# Substitutions in a minibinder against a viral metagenome tail protein

The target was a tail protein from a viral metagenome.

Target sequence: MRAQITHRMEKVGPETVAILDDVTSGTFTFRKSGWLRAIEWESSNYASAATFTIAIADADGFTLYTSGALAHDSSGYIADVNRIIVDEEHTVTVTTGDPGVGGASINVTLLMER

Starting binder sequence: WEELLSRVDEAKMSPVQQHLLQKLMRKIMRARQQAQQGGQQGEEEEEELEMLLMQLLQQIEEEQQQ

A model of the two together, with the target as the first chain:
Amino acid sequence: MRAQITHRMEKVGPETVAILDDVTSGTFTFRKSGWLRAIEWESSNYASAATFTIAIADADGFTLYTSGALAHDSSGYIADVNRIIVDEEHTVTVTTGDPGVGGASINVTLLMER
Amino acid sequence: WEELLSRVDEAKMSPVQQHLLQKLMRKIMRARQQAQQGGQQGEEEEEELEMLLMQLLQQIEEEQQQ
Repeated sequence: MRAQITHRMEKVGPETVAILDDVTSGTFTFRKSGWLRAIEWESSNYASAATFTIAIADADGFTLYTSGALAHDSSGYIADVNRIIVDEEHTVTVTTGDPGVGGASINVTLLMER
Repeated sequence: WEELLSRVDEAKMSPVQQHLLQKLMRKIMRARQQAQQGGQQGEEEEEELEMLLMQLLQQIEEEQQQ
């Protein structure tokens, strides 16, 4: 049984971002308006010791949100993101730096409220 | 929302808040012009945008009072 937020929570994703050896970031896009409340993430165990970040930009390329450093070979829940998302295309960028041999796979789910 | 806008201090808004405020106001103006030309889509878009603008202004006001 999981605790539920009591109103209209909707998910974008999970989206899997694959970041190959010698590549530093990956992206996906979404279009859904409302309040971005939280981000769930899971990271594979990639070879580099580097942390990663998750950023969200609007259609103008303006960065609305950037996470702090997140650990690979882990999962997490970022609460209280609280960003208003307007109805246009947004780009989510996951930046690991070079993950090393075997690459990285990071799953991202956005929790939105209308 | 015009009342809420009068209560917030623009100089205290974050860059993200300023960007979103400007974007929402511009989109509302466009949606209103489309609605005046009989556009059904413009009326629905304006309502959603105004709701988001109200919510943004409420967030800004709450942060400025802390």

All structures and binding outcomes described here were predicted computationally, and none was measured.

## Lys23 to Tyr

With Lys23 changed to Tyr, predicted binding was much worse. In helix 2 of the binder, Lys23 had formed salt bridges with the target's Asp58, Asp60 and Glu88, and the mutant could not be placed on the target with confidence. A neutral ring cannot balance this cluster of negative charges, which probably explained the loss. Lys23 was retained.

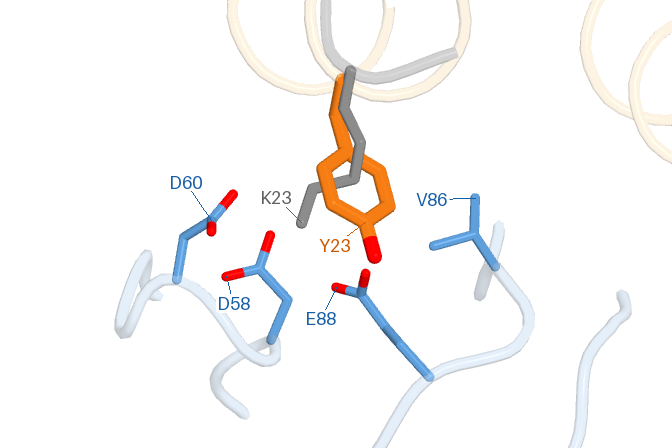
Lys23 to Tyr, overlaid on the earlier design's pose near target Asp58, Asp60, Val86 and Glu88, with the old side chain in gray, the new one in orange and target residues in blue. Here and below, any dashes link polar atoms that lie close in one sampled model; a bond that most other predictions lack is treated as absent in the text.

## Gln36 to Gly

The predicted consequence of Gln36 to Gly was essentially preserved binding. Neither residue made a persistent contact with the target from this position in helix 2, so removing the side chain apparently cost the interface little. The parent sequence kept Gln36.

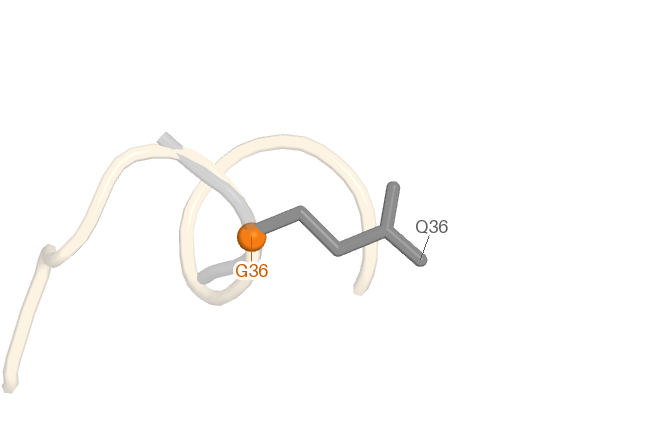
Gln36 to Gly, with no target residue near enough to be drawn.

## Leu24 to Tyr

For Leu24 to Tyr, computed binding was lower. Both side chains rested against the target's Val86 from helix 2, so the contacts alone did not explain the difference. Leucine may have suited that small hydrophobic surface better than a larger, more rigid ring bearing a hydroxyl group. The substitution was not kept.

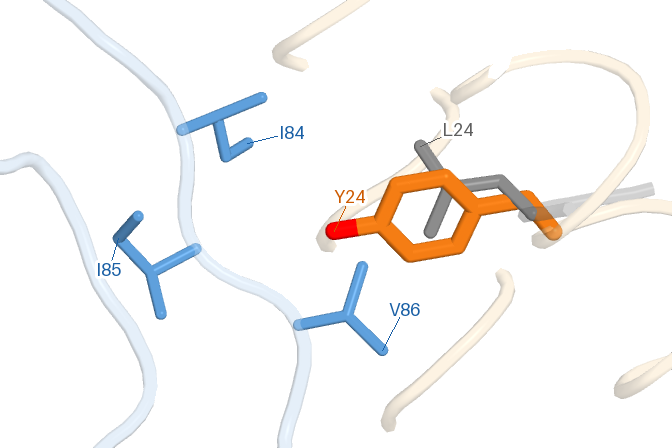
Leu24 to Tyr beside target Ile84, Ile85 and Val86.

## Leu20 to Gln

The predicted effect of Leu20 to Gln was stronger binding. Leu20, in helix 2, had touched only Leu64 of the target. Glutamine preserved that contact, reached the target's Ile84 and formed a hydrogen bond to its backbone. The gain plausibly came from a slender side chain that could lie against hydrophobic residues while offering an amide to the backbone of a strand. This mutant became the parent sequence.

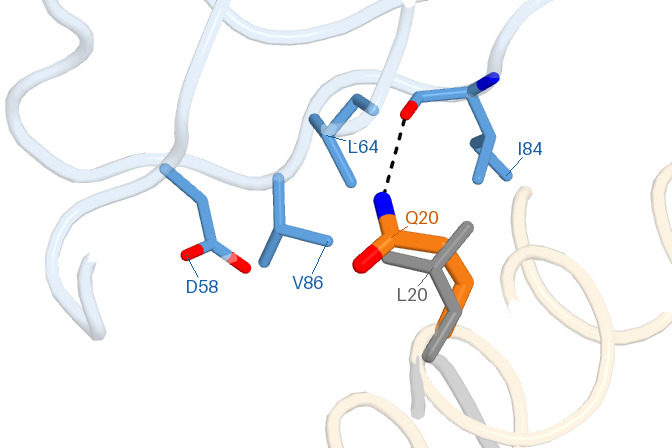
Leu20 to Gln among target Asp58, Leu64, Ile84 and Val86.

## Gln55 to Glu

Introducing Gln55 to Glu into the parent sequence left its modelled grip on the target about the same. Like glutamine, glutamate at this helix 3 position lay against the target's Trp35 and formed a hydrogen bond with it. The two residues have nearly the same shape and both can accept a hydrogen bond, which probably made the added charge tolerable. Gln55 remained in place.

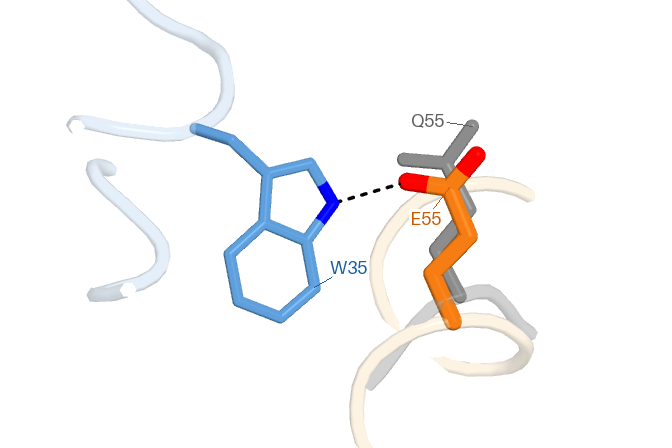
Gln55 to Glu next to target Trp35.

## Leu52 to Phe

With Leu52 changed to Phe, predicted binding was better. In the parent sequence, this helix 3 leucine had contacted only Ile84 of the target. Phenylalanine held that contact and extended to the target's Ser33 and Gly34. Because glycine has no side chain, it can leave a shallow surface, which a flat ring may have fitted well. Phe52 was carried forward with Gln20 as the new parent sequence.

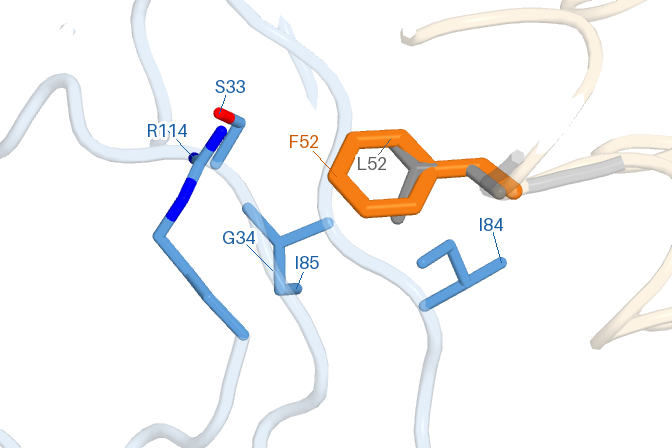
Leu52 to Phe near target Ser33, Gly34, Ile84, Ile85 and Arg114.

## His19 to Tyr

The computed consequence of His19 to Tyr was weakened binding. His19, in helix 2, had formed a hydrogen bond with the target's Asp58 and leaned on its Phe62. Tyrosine did both and also pressed against Asp58 and Leu64. However, the binder's Val16 lost touch with target Leu64, and its Lys23 no longer lay against target Val86 and Glu88. The longer ring seemed to gain contacts at its neighbours' expense, and His19 was retained.

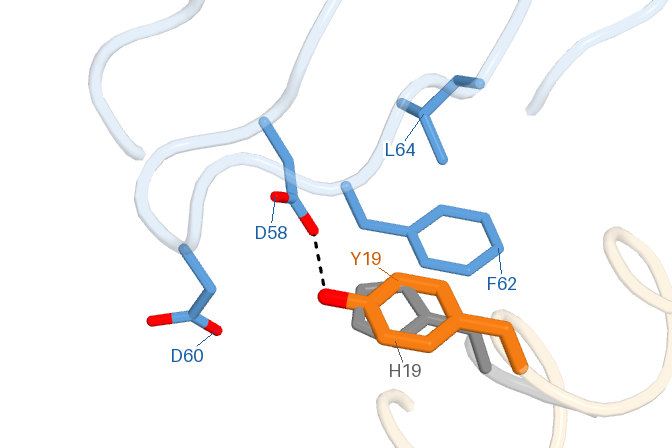
His19 to Tyr with target Asp58, Asp60, Phe62 and Leu64.

## Gln59 to Met

For Gln59 to Met, predicted binding was lower. From helix 3, Gln59 had rested on the target's Trp35 and formed a hydrogen bond to the backbone of its Asn82. Methionine still met Trp35 but had no amide with which to make that bond, and the binder's Leu56 also lost contact with target Ile84. The polar tip of glutamine may have helped to seat this part of the helix. The parent sequence was unchanged.

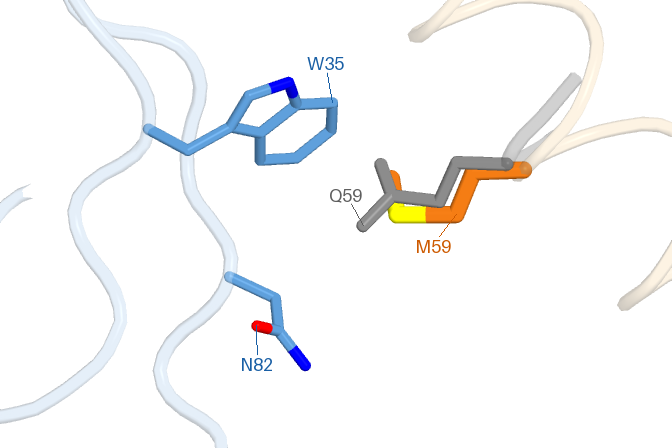
Gln59 to Met beside target Trp35 and Asn82.

## Phe52 to Ile

The expected effect of Phe52 to Ile was much weaker binding. Isoleucine kept the contact with the target's Ile84 but gave up those with Ser33 and Gly34, and the binder's Gln20 no longer lay against Ile84. Hydrophobicity alone was evidently insufficient here. A shorter side chain that branches next to the backbone may have fitted this surface poorly. Phe52 was kept.

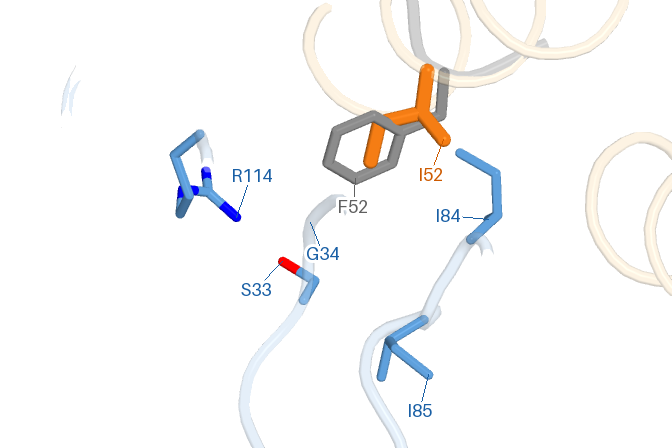
Phe52 to Ile near target Ser33, Gly34, Ile84, Ile85 and Arg114.

## Leu56 to Met

Placing Leu56 to Met in the parent sequence loosened its predicted grip on the target. Leu56, in helix 3, had spanned the target's Trp35 and Ile84, whereas methionine touched only Trp35. The hydrogen bond from the binder's Gln59 to the backbone of target Asn82 also disappeared. The flexible, unbranched chain probably filled this hydrophobic space less snugly than leucine, and it was not adopted.

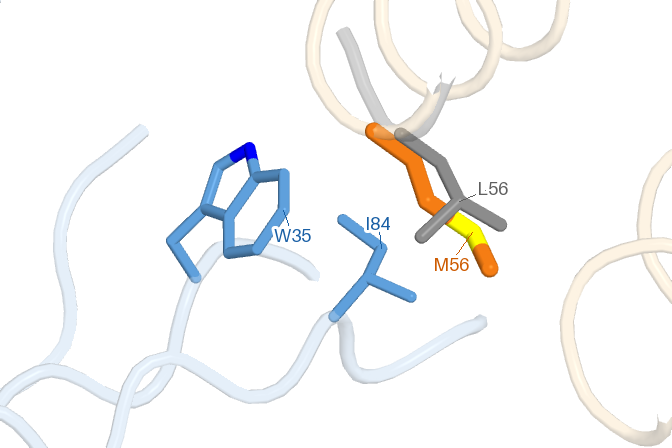
Leu56 to Met with target Trp35 and Ile84.

## Leu56 to Tyr

With Leu56 changed to Tyr, modelled binding was much worse. Tyrosine reached both Trp35 and Ile84 of the target, as leucine had. Hydrogen bonds were nevertheless lost on either side of it, between binder Glu48 and target Ser33 and between binder Gln59 and the target Asn82 backbone. The bulky ring may have shifted helix 3. Together with the methionine mutant, this suggested a need for leucine's particular size and shape, and Leu56 stayed.

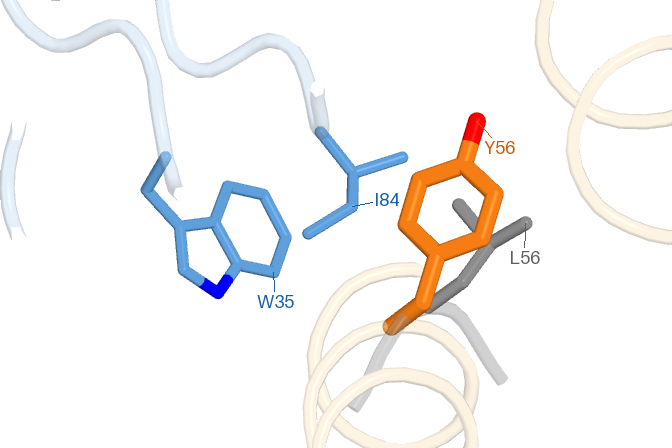
Leu56 to Tyr with target Trp35 and Ile84.

## Gln20 to His

The predicted consequence of Gln20 to His was greatly weakened binding. Histidine preserved the contacts with the target's Leu64 and Ile84, including the backbone hydrogen bond, and added one with Arg83. Elsewhere, binder Val16 parted from target Leu64, binder Lys23 parted from target Val86, and binder Gln59 lost its bond to the target Asn82 backbone. The rigid ring apparently could not be accommodated without disturbing both helices. Gln20 was retained.

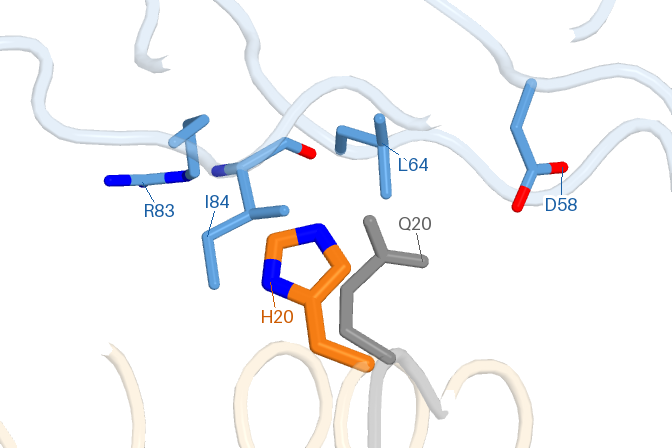
Gln20 to His among target Asp58, Leu64, Arg83 and Ile84.

## Gln20 to Trp

For Gln20 to Trp, computed binding was far lower. Tryptophan also touched the target's Leu64, Arg83 and Ile84 and kept the hydrogen bond to the Ile84 backbone. Along helix 2, however, Val16 lost target Leu64, and both Lys23 and Leu24 lost target Val86. The two ring substitutions suggested that the backbone bond was useful only when made by a side chain slim enough to leave its neighbours seated. The parent sequence kept Gln20.

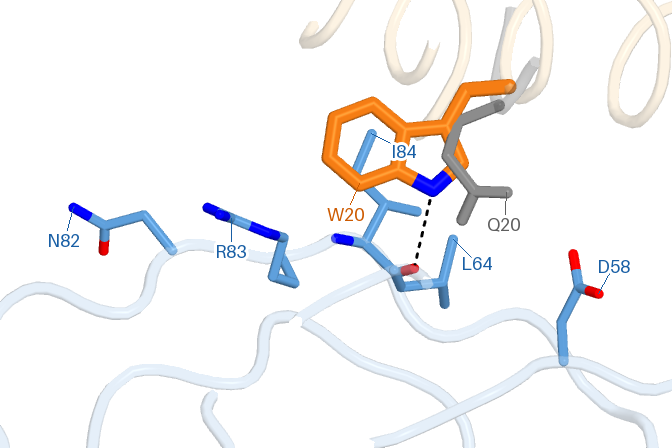
Gln20 to Trp among target Asp58, Leu64, Asn82, Arg83 and Ile84.

## Gln55 to Val

The predicted effect of Gln55 to Val was much weaker binding. Valine still touched the target's Trp35 and newly reached its Ile84, but the hydrogen bond to Trp35 was gone. The binder's Gln20 and Leu56 also stopped resting against Ile84. Since glutamate had been tolerated, the position seemed to favor a longer side chain with a hydrogen bond acceptor over a short, branched, nonpolar one. Valine was not carried forward.

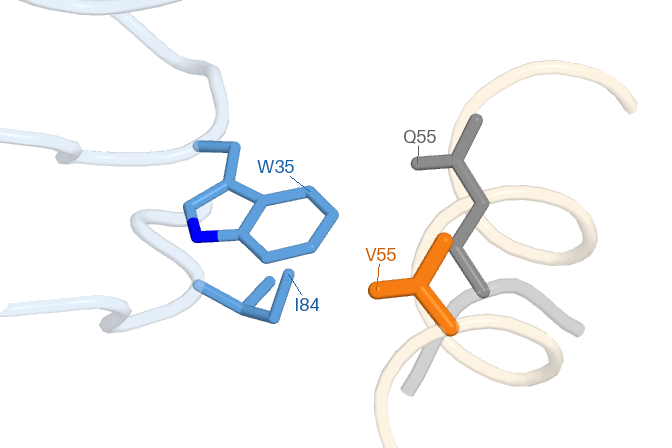
Gln55 to Val beside target Trp35 and Ile84.

## Phe52 to His

Introducing Phe52 to His into the parent sequence left its expected grip on the target roughly unchanged. Histidine contacted the target's Ile84 but not Ser33 or Gly34. Isoleucine had shown the same pattern and fared far worse, so those contacts could not by themselves explain the results at this position. A flat aromatic ring may have been the more important feature. With no clear gain from histidine, Phe52 remained.

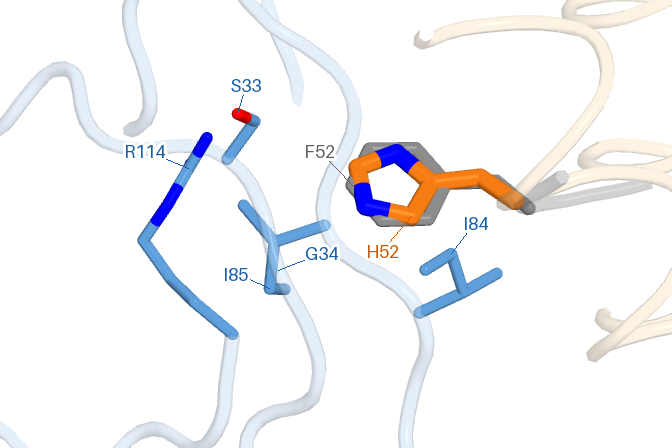
Phe52 to His near target Ser33, Gly34, Ile84, Ile85 and Arg114.

## Val16 to Gly

With Val16 changed to Gly, predicted binding was much worse. Val16, in helix 2, had nestled against the target's Phe62 and Leu64, whereas glycine only grazed Phe62. Removing the side chain probably left this hydrophobic patch uncovered, and glycine may also have made the helix less stable. Val16 was retained.

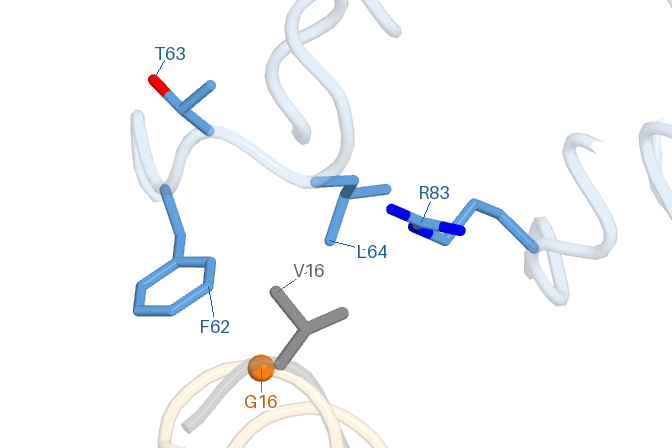
Val16 to Gly near target Phe62, Thr63, Leu64 and Arg83.

## Final design and interface preferences

The best design overall carried Leu20 to Gln and Leu52 to Phe. Its interface was modelled with confidence, and it was predicted to bind far better than the starting design.

Final binder sequence: WEELLSRVDEAKMSPVQQHQLQKLMRKIMRARQQAQQGGQQGEEEEEELEMFLMQLLQQIEEEQQQ

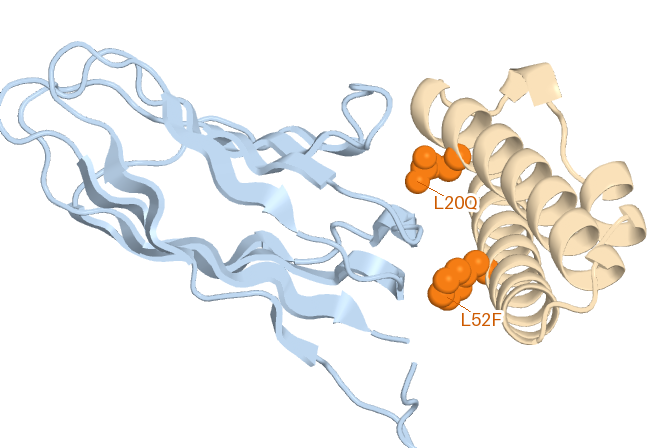
The whole final complex, with the target in pale blue, the binder in pale orange and the side chains that differ from the start as orange spheres.

On helix 2, the predictions favored a positive charge at binder position 23, facing the target's Asp58, Asp60 and Glu88. They favored aliphatic side chains at positions 16 and 24, with valine against target Phe62 and Leu64 and leucine against target Val86. Compact polar residues suited the positions between: His19 bonded to target Asp58, and the slender Gln20 to the target Ile84 backbone.

On helix 3, the predictions favored phenylalanine or histidine at position 52 beside target Ile84, and leucine at position 56 against target Trp35 and Ile84. Position 55 was best served by glutamine or glutamate bonded to target Trp35, and position 59 by glutamine reaching the target Asn82 backbone. Binder Lys27 and Glu48 formed further salt bridges with target Glu88 and Arg114, respectively, but neither was varied.

The predictions argued against larger rings at binder positions 19, 20, 23, 24 and 56, isoleucine at 52, valine at 55, methionine at 56 or 59, and glycine at 16. Overall, they favored side chains that fitted their own part of the target while leaving their neighbours' contacts intact.